Student: The target is a DUF4326 domain-containing protein from the Terrabacteria group: MQKVVNRRKDREEVYIGRGSKWGNPFKVGEHGAKGECVQLFTEWICRGEGRYLLNQLGELEGKTLGCYCAPKGGTDHTHRPWVCHGQVLLALLQHRRAKLSRRAAA

The starting nanobody, numbered sequentially, is: EVQLQESGGGLVQAGGSLRLSCAASGSISRIISTGWYRQAPGKQREVVAVIQSNGITGYVDSVKGRFTISRDNAKNTVYLQMNSLKPEDTAVYYCNVLLSGRSVRYEWGKGTLVTVSS

The predicted pose of the binder on its target:
């Protein structure tokens, strides 16, 4: 199962934090609390201007993701509540895998 | 309240270039990012390129390598340089801005027509 890790504690294969196209444009404190900014990121990538990234999710497939917002030891989309936008990306990747599996079996 | 004025559209032959401009005025401190979108006849409006206030850019795959989004902060203007244009790029091009707040909110320009002839 893919994970998002804190790059201060673990090695990542792809950086998804601030300074990358995968970063959350909504800043904690400025645009809301941590959970609110994850919700804003979800809206932005699913229905907003960030949706172009949905067709680019393949770049992340099978890779360990890294940012500064992930908890020690890493996390994934099955751990709630979501505290890191990387959990949103992992959920989108799982959805993508399920869609591709259905298309291949048809 | 952010006002957007687009310019630079027109007719160009395939392989040619155009530069679109999106000038912003009003409450510009609220802008998180600026985007270019396009809508071809009979299709839904789609994102083409974005530039965040921190300078991070993004592109849809069909324009990557051909289009460049950039910003002139002194003029509060975002540009879309469109090179190697194809007939498939023909559309009304819109700029918009993503505004700070508790929800995802946009202000839109009126659009500028780009026609690429074969």
């Amino acid at each position: 199962m893919q994970k998002v890790v804190n790059r201060r504690k673990d090695r990542e294969e792809v950086y998804i934090g601030r300074g990358s196209k995968w970063g959350n444009p909504f800043k904690v404190g400025e645009h809301g609390a941590k959970g609110e900014c994850v919700q804003l990121f979800t809206e932005w990538i699913c229905r907003g201007e960030g949706r172009y990234l949905l067709n680019q999710l393949g770049e992340l497939e099978g890779k360990t993701l890294g940012c500064y917002c992930a908890p020690k030891g890493g996390t994934d989309h099955t751990h709630r509540p979501w505290v890191c936008h990387g959990q949103v990306l992992l959920a989108l990747l799982q959805h993508r895998r399920a869609k591709l599996s259905r298309r291949a079996a048809a | 309240e952010v006002q957007l004025q687009e310019s630079g559209g027109g007719l160009v032959q395939a392989g040619g270039s155009l530069r679109l401009s999106c000038a912003a005025s009003g409450s510009i401190s609220r802008i998180i990012s600026t985007g270019w979108y396009r809508q071809a006849p009979g299709k839904q409006r789609e994102v083409v390129a974005v530039i965040q206030s921190n300078g991070i850019t993004g592109y849809v795959d069909s324009v990557k390598g051909r289009f460049t989004i950039s910003r002139d902060n002194a003029k509060n203007t975002v540009y879309l340089q469109m090179n190697s244009l194809k007939p498939e790029d023909t559309a009304v091009y819109y700029c918009n801005v993503l505004l700070s707040g508790r929800s995802v909110r946009y202000e839109w320009g009126k659009g500028t027509l780009v026609t690429v002839s074969s």

All structures and binding changes here are computed, not measured.

Would you expect tyrosine in place of the binder's Ser100 and isoleucine in place of Val104 to destabilise the complex?

Tutor: No, it is likely stabilised. In CDR3, Ser100 only grazes target His31, whereas tyrosine rests against it. Residue 104 moves from target Glu43 to Phe26 and Leu40, better partners for a hydrophobic side chain. Although binder Arg102 loses its salt bridge to target Glu36, this design becomes the template.

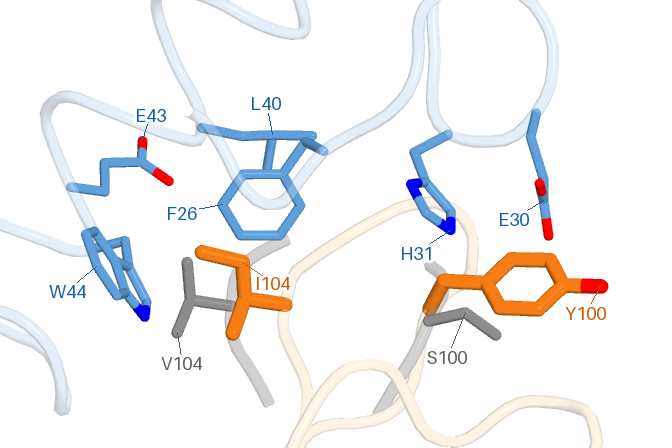
Tyrosine replaces Ser100 and isoleucine replaces Val104 near target Phe26, His31 and Leu40, with old side chains gray, new ones orange and target residues blue. In every panel, a dashed line is a polar contact in that particular model; the discussion ignores those that don't recur across predictions.

Student: Do phenylalanine in place of Ser33, arginine in place of Ile56 and tyrosine in place of Leu98 sacrifice binding strength?

Tutor: Yes, predicted strength falls sharply, and no reliable pose emerges. In the template, Ser33 hydrogen-bonds to target Glu49, Ile56 touches target Gly19 and Lys21, and Leu98 meets target Phe26. Any of these mutations could be responsible.

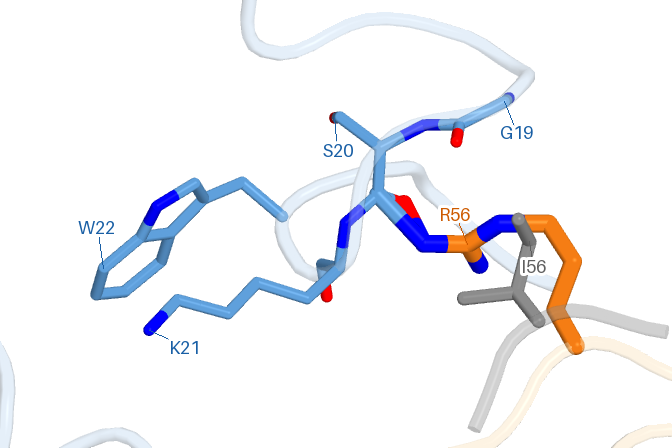
Arginine replaces Ile56 near target Gly19 and Lys21.

Student: Judge arginine in place of Ser33 alone: does binding drop?

Tutor: Yes, predicted binding drops steeply, leaving the pose uncertain. Arginine might seem suited to target Glu49, but this CDR1 site probably needs a small hydrogen-bond donor and lacks room for more.

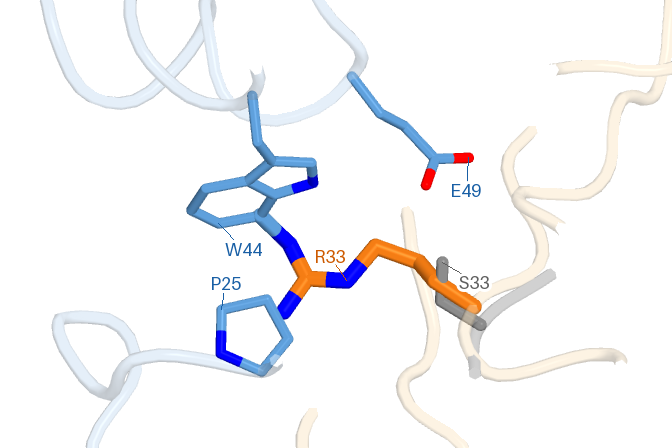
Arginine replaces Ser33 near target Pro25, Trp44 and Glu49.

Student: How does leucine in place of Tyr106 fare against the template?

Tutor: Far worse, by prediction. This CDR3 tyrosine hydrogen-bonds to the backbone of target Glu49; leucine, lacking a hydroxyl, merely leans on that residue. Binder Ser33 also loses its bond to Glu49, and a new one from framework Tyr37 apparently cannot compensate.

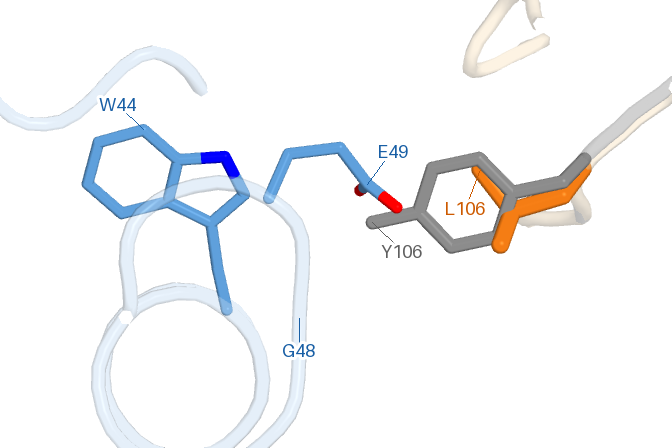
Leucine replaces Tyr106 near target Gly48 and Glu49.

Student: Would proline in place of Ile56 and isoleucine in place of Tyr100 destabilise the complex?

Tutor: Yes, it is likely much less stable. Proline keeps target Gly19 and trades Lys21 for Ser20. Ile100 keeps target His31 and adds Phe26, which binder Leu98 no longer touches. These contacts hardly explain such a loss, though proline may strain CDR2.

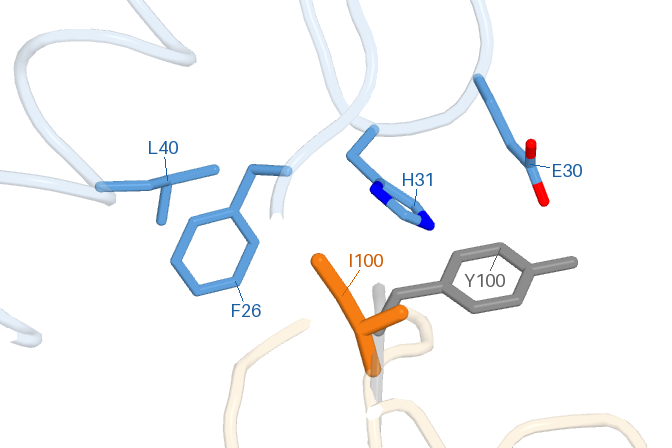
Isoleucine replaces Tyr100 near target Phe26 and His31.

Student: Do histidine in place of Val50 and proline in place of Ile56 cost binding strength?

Tutor: Yes, predicted strength declines. In CDR2, histidine preserves valine's contacts with target Glu49 and Tyr52, reaches Trp44 and hydrogen-bonds to Tyr52, while proline loses target Lys21. The added contacts may not repay the cost of burying a polar ring, or proline may be responsible.

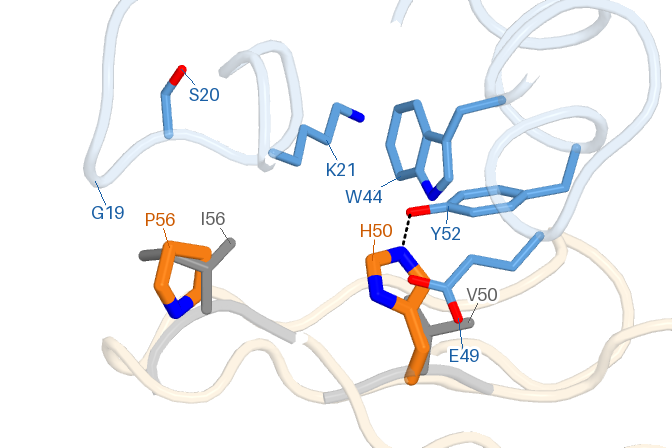
Histidine replaces Val50 and proline replaces Ile56 near target Gly19, Trp44, Glu49 and Tyr52.

Student: Consider threonine in place of Tyr59, asparagine in place of Ile104 and arginine in place of Tyr106: does binding drop?

Tutor: Yes, it is predicted to drop. Thr59 retains the backbone hydrogen bond to target Gln56, but Asn104 only brushes target Phe26 and Leu40. Arg106 forms a salt bridge with target Glu49, while tyrosine's backbone bond and the bond from binder Ser33 disappear. Charge pairing seems an inadequate substitute, though no mutation is isolated.

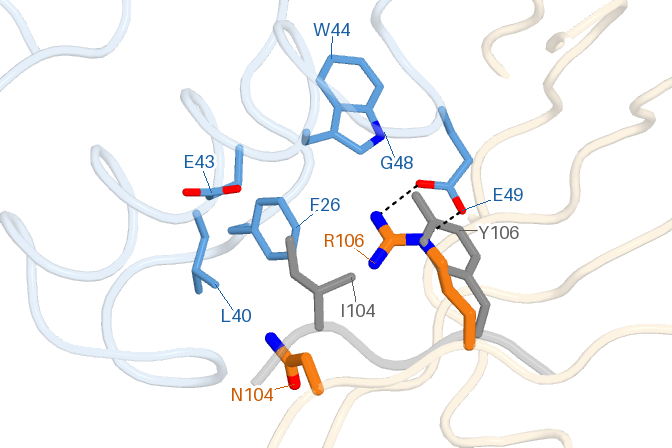
Arginine replaces Tyr106 and asparagine replaces Ile104 near target Phe26, Leu40 and Glu49.

Student: How do phenylalanine in place of Ser33 and phenylalanine in place of Tyr106 fare?

Tutor: Far worse in the prediction, with no trustworthy pose. Each removes a hydroxyl that bonds to target Glu49, which plausibly leaves that part of the interface unanchored.

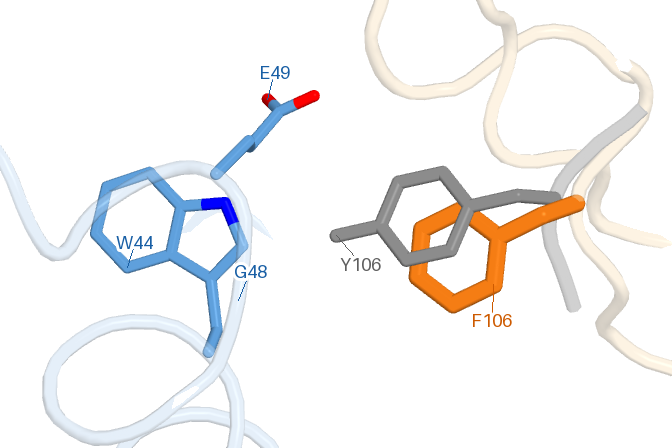
Phenylalanine replaces Tyr106 near target Trp44 and Glu49, overlaid on the template's pose.

Student: Would you expect isoleucine in place of Gly58 to destabilise the complex?

Tutor: Yes, it is likely severely destabilised, and cannot be placed confidently. This CDR2 glycine only skims target Tyr52. A branched side chain may collide there, or disallow a backbone shape that glycine permits.

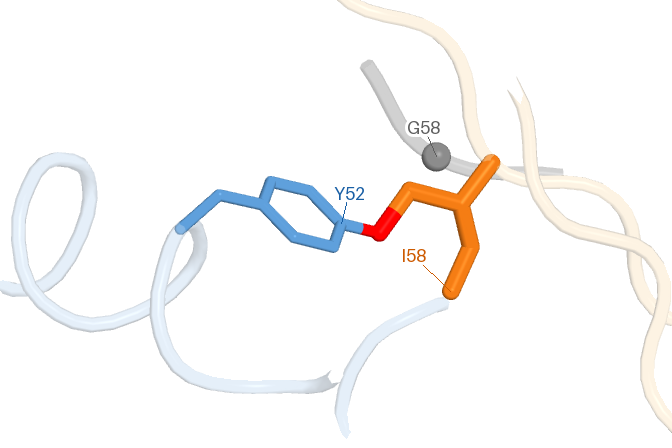
Isoleucine replaces Gly58 near target Tyr52.

Student: Do threonine in place of Ile56, serine in place of Tyr100 and glycine in place of Ile104 sacrifice strength?

Tutor: No, predicted strength is roughly preserved, and the template stays. Threonine shifts from target Gly19 and Lys21 to Ser20, serine scarcely reaches target His31, and glycine gives up target Phe26 and Leu40. The contacts don't explain this tolerance, but these positions appear adaptable.

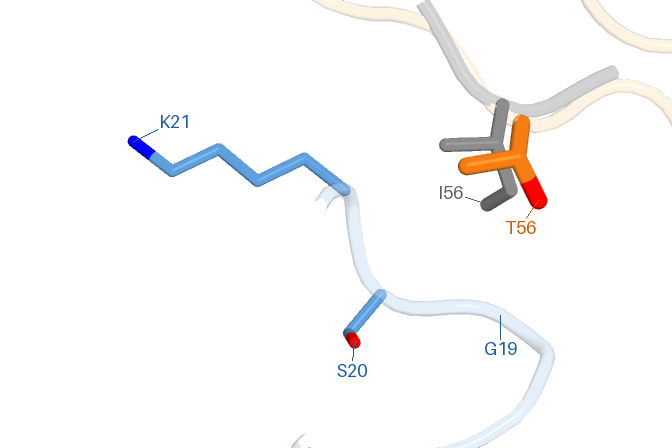
Threonine replaces Ile56 near target Gly19, Ser20 and Lys21.

Student: Judge arginine in place of Gln52: does binding drop?

Tutor: No, predicted binding climbs. This CDR2 glutamine makes only glancing contact with target Gly23, Pro25 and Trp44. Arginine lies against Pro25 and Trp44 and hydrogen-bonds to the target backbone at Lys21 and Gly23. Its length probably fills the gap and brings its donors to the loop's carbonyls. This design becomes the template.

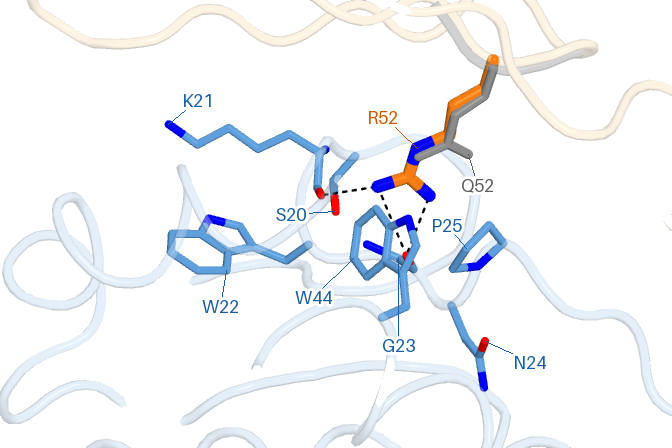
Arginine replaces Gln52 near target Lys21, Gly23, Pro25 and Trp44.

Student: How do glutamate in place of Arg52, valine in place of Tyr100 and phenylalanine in place of Tyr106 compare?

Tutor: They are predicted to fare far worse, with no dependable pose. Glutamate cannot donate arginine's hydrogen bonds, phenylalanine cannot bond to target Glu49, and valine removes the ring lying against target Glu30 and His31. Their individual costs are unknown.

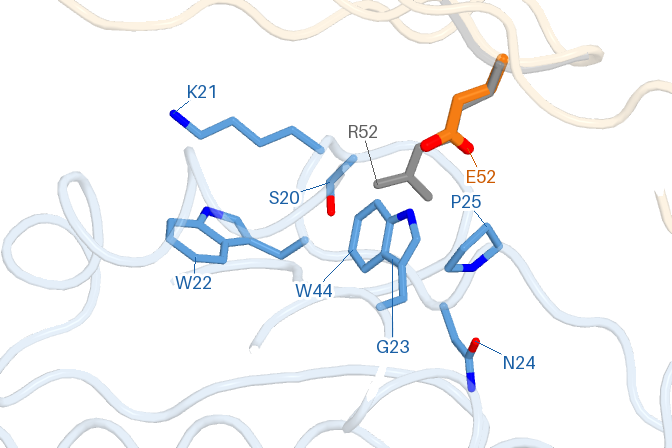
Glutamate replaces Arg52 near target Lys21, Gly23 and Trp44, overlaid on the template's pose.

Student: Would glutamine in place of Arg102 destabilise the complex?

Tutor: No, stability likely stays about the same. Neither side chain at this CDR3 position makes lasting contact with the target, so its charge appears dispensable. The template keeps arginine.

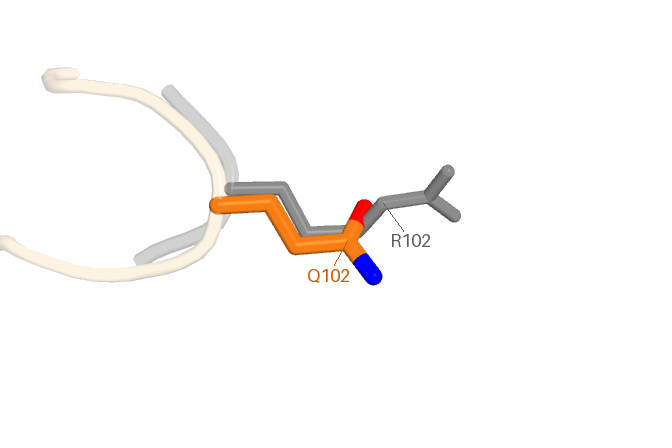
Glutamine replaces Arg102, with no target residue close enough to draw.

Student: Do asparagine in place of Ile32 and asparagine in place of Tyr106 sacrifice strength?

Tutor: Yes, predicted strength plunges and the pose is unresolved. Ile32, in CDR1, nestles against target Pro25, Phe26 and His31, a surface poorly suited to a polar amide. Asn106 is probably too short to reproduce tyrosine's bond to target Glu49. Either could explain it.

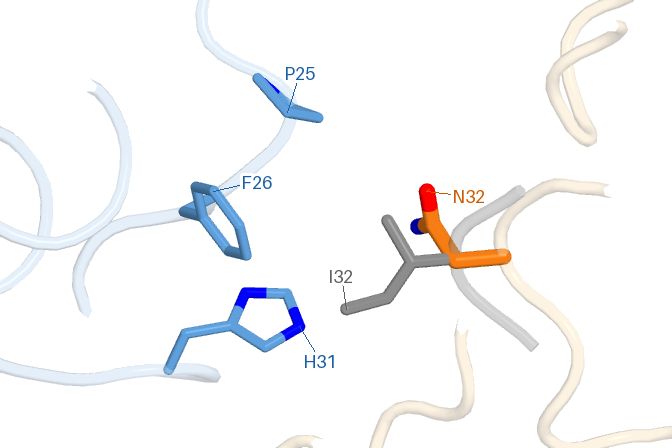
Asparagine replaces Ile32 near target Pro25, Phe26 and His31.

Student: Consider phenylalanine in place of Tyr100, leucine in place of Gly101 and valine in place of Ile104: does binding drop?

Tutor: No, it is predicted to climb. Phe100 keeps target His31 and exchanges Glu30 for Leu40, a good match for a nonpolar ring. Val104 retains target Phe26 but releases Leu40, and residue 101 still has no persistent contact. Framework Lys64 gains a salt bridge to target Glu59. No single mutation can be credited, and all enter the template.

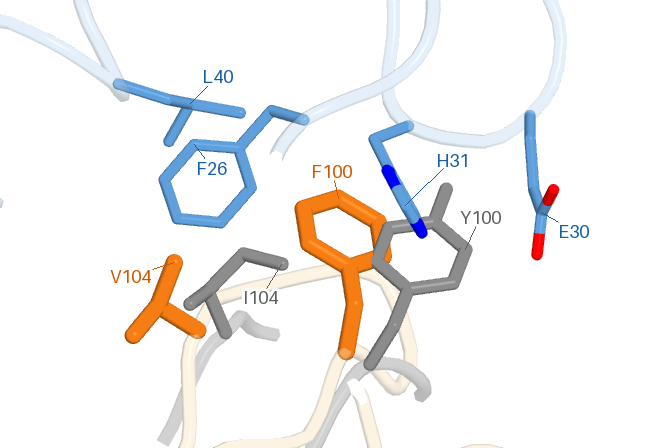
Phenylalanine replaces Tyr100 and valine replaces Ile104 near target Phe26, His31 and Leu40.

Student: How do valine in place of Gly58, tyrosine in place of Phe100 and arginine in place of Tyr106 fare?

Tutor: Far worse, by prediction, and no convincing pose remains. Valine may crowd target Tyr52, and arginine removes the tyrosine that bonds to target Glu49. Tyr100 is a less likely cause, since earlier templates carry it.

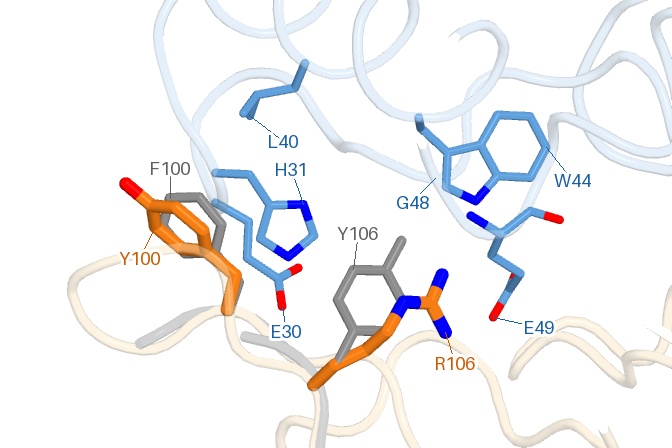
Tyrosine replaces Phe100 and arginine replaces Tyr106 near target His31, Leu40 and Glu49, overlaid on the template's pose.

Student: Which design is best overall?

Tutor: The template carrying Arg52, Phe100 and Leu101, with Val104 restored. It is predicted to bind far better than the starting nanobody, with a confidently modelled interface: EVQLQESGGGLVQAGGSLRLSCAASGSISRIISTGWYRQAPGKQREVVAVIRSNGITGYVDSVKGRFTISRDNAKNTVYLQMNSLKPEDTAVYYCNVLLFLRSVRYEWGKGTLVTVSS

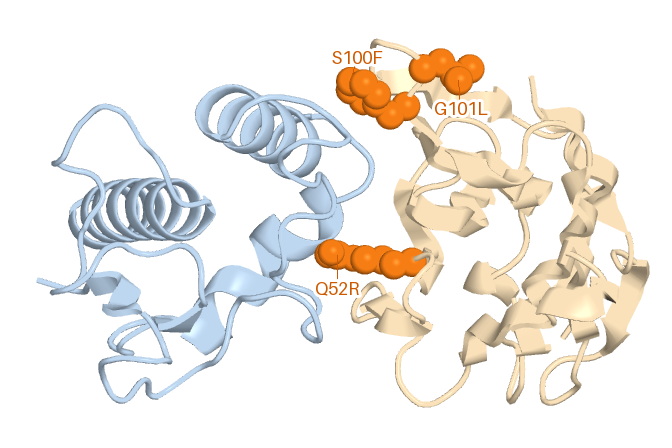
The final complex shows the target in pale blue, the binder in pale orange and side chains differing from the start as orange spheres.

Student: What does this target want from a binder?

Tutor: The predictions favor a small hydrogen-bond donor at binder position 33 and tyrosine at 106, both engaging target Glu49, plus arginine at 52 to bond with the backbone of target Lys21 and Gly23. They favor nonpolar Ile32, Phe100 and Val104 over the target patch of Pro25, Phe26, His31 and Leu40, although positions 100 and 104 tolerate some variation. Binder Val47 and Val50 cover target Tyr52, while binder Tyr59 and Asp61 bond to target Gln56.

They argue against bulk at 33, branched residues in place of Gly58, replacing Tyr106 and, less certainly, proline at 56. An extra contact or salt bridge alone does not ensure better predicted binding.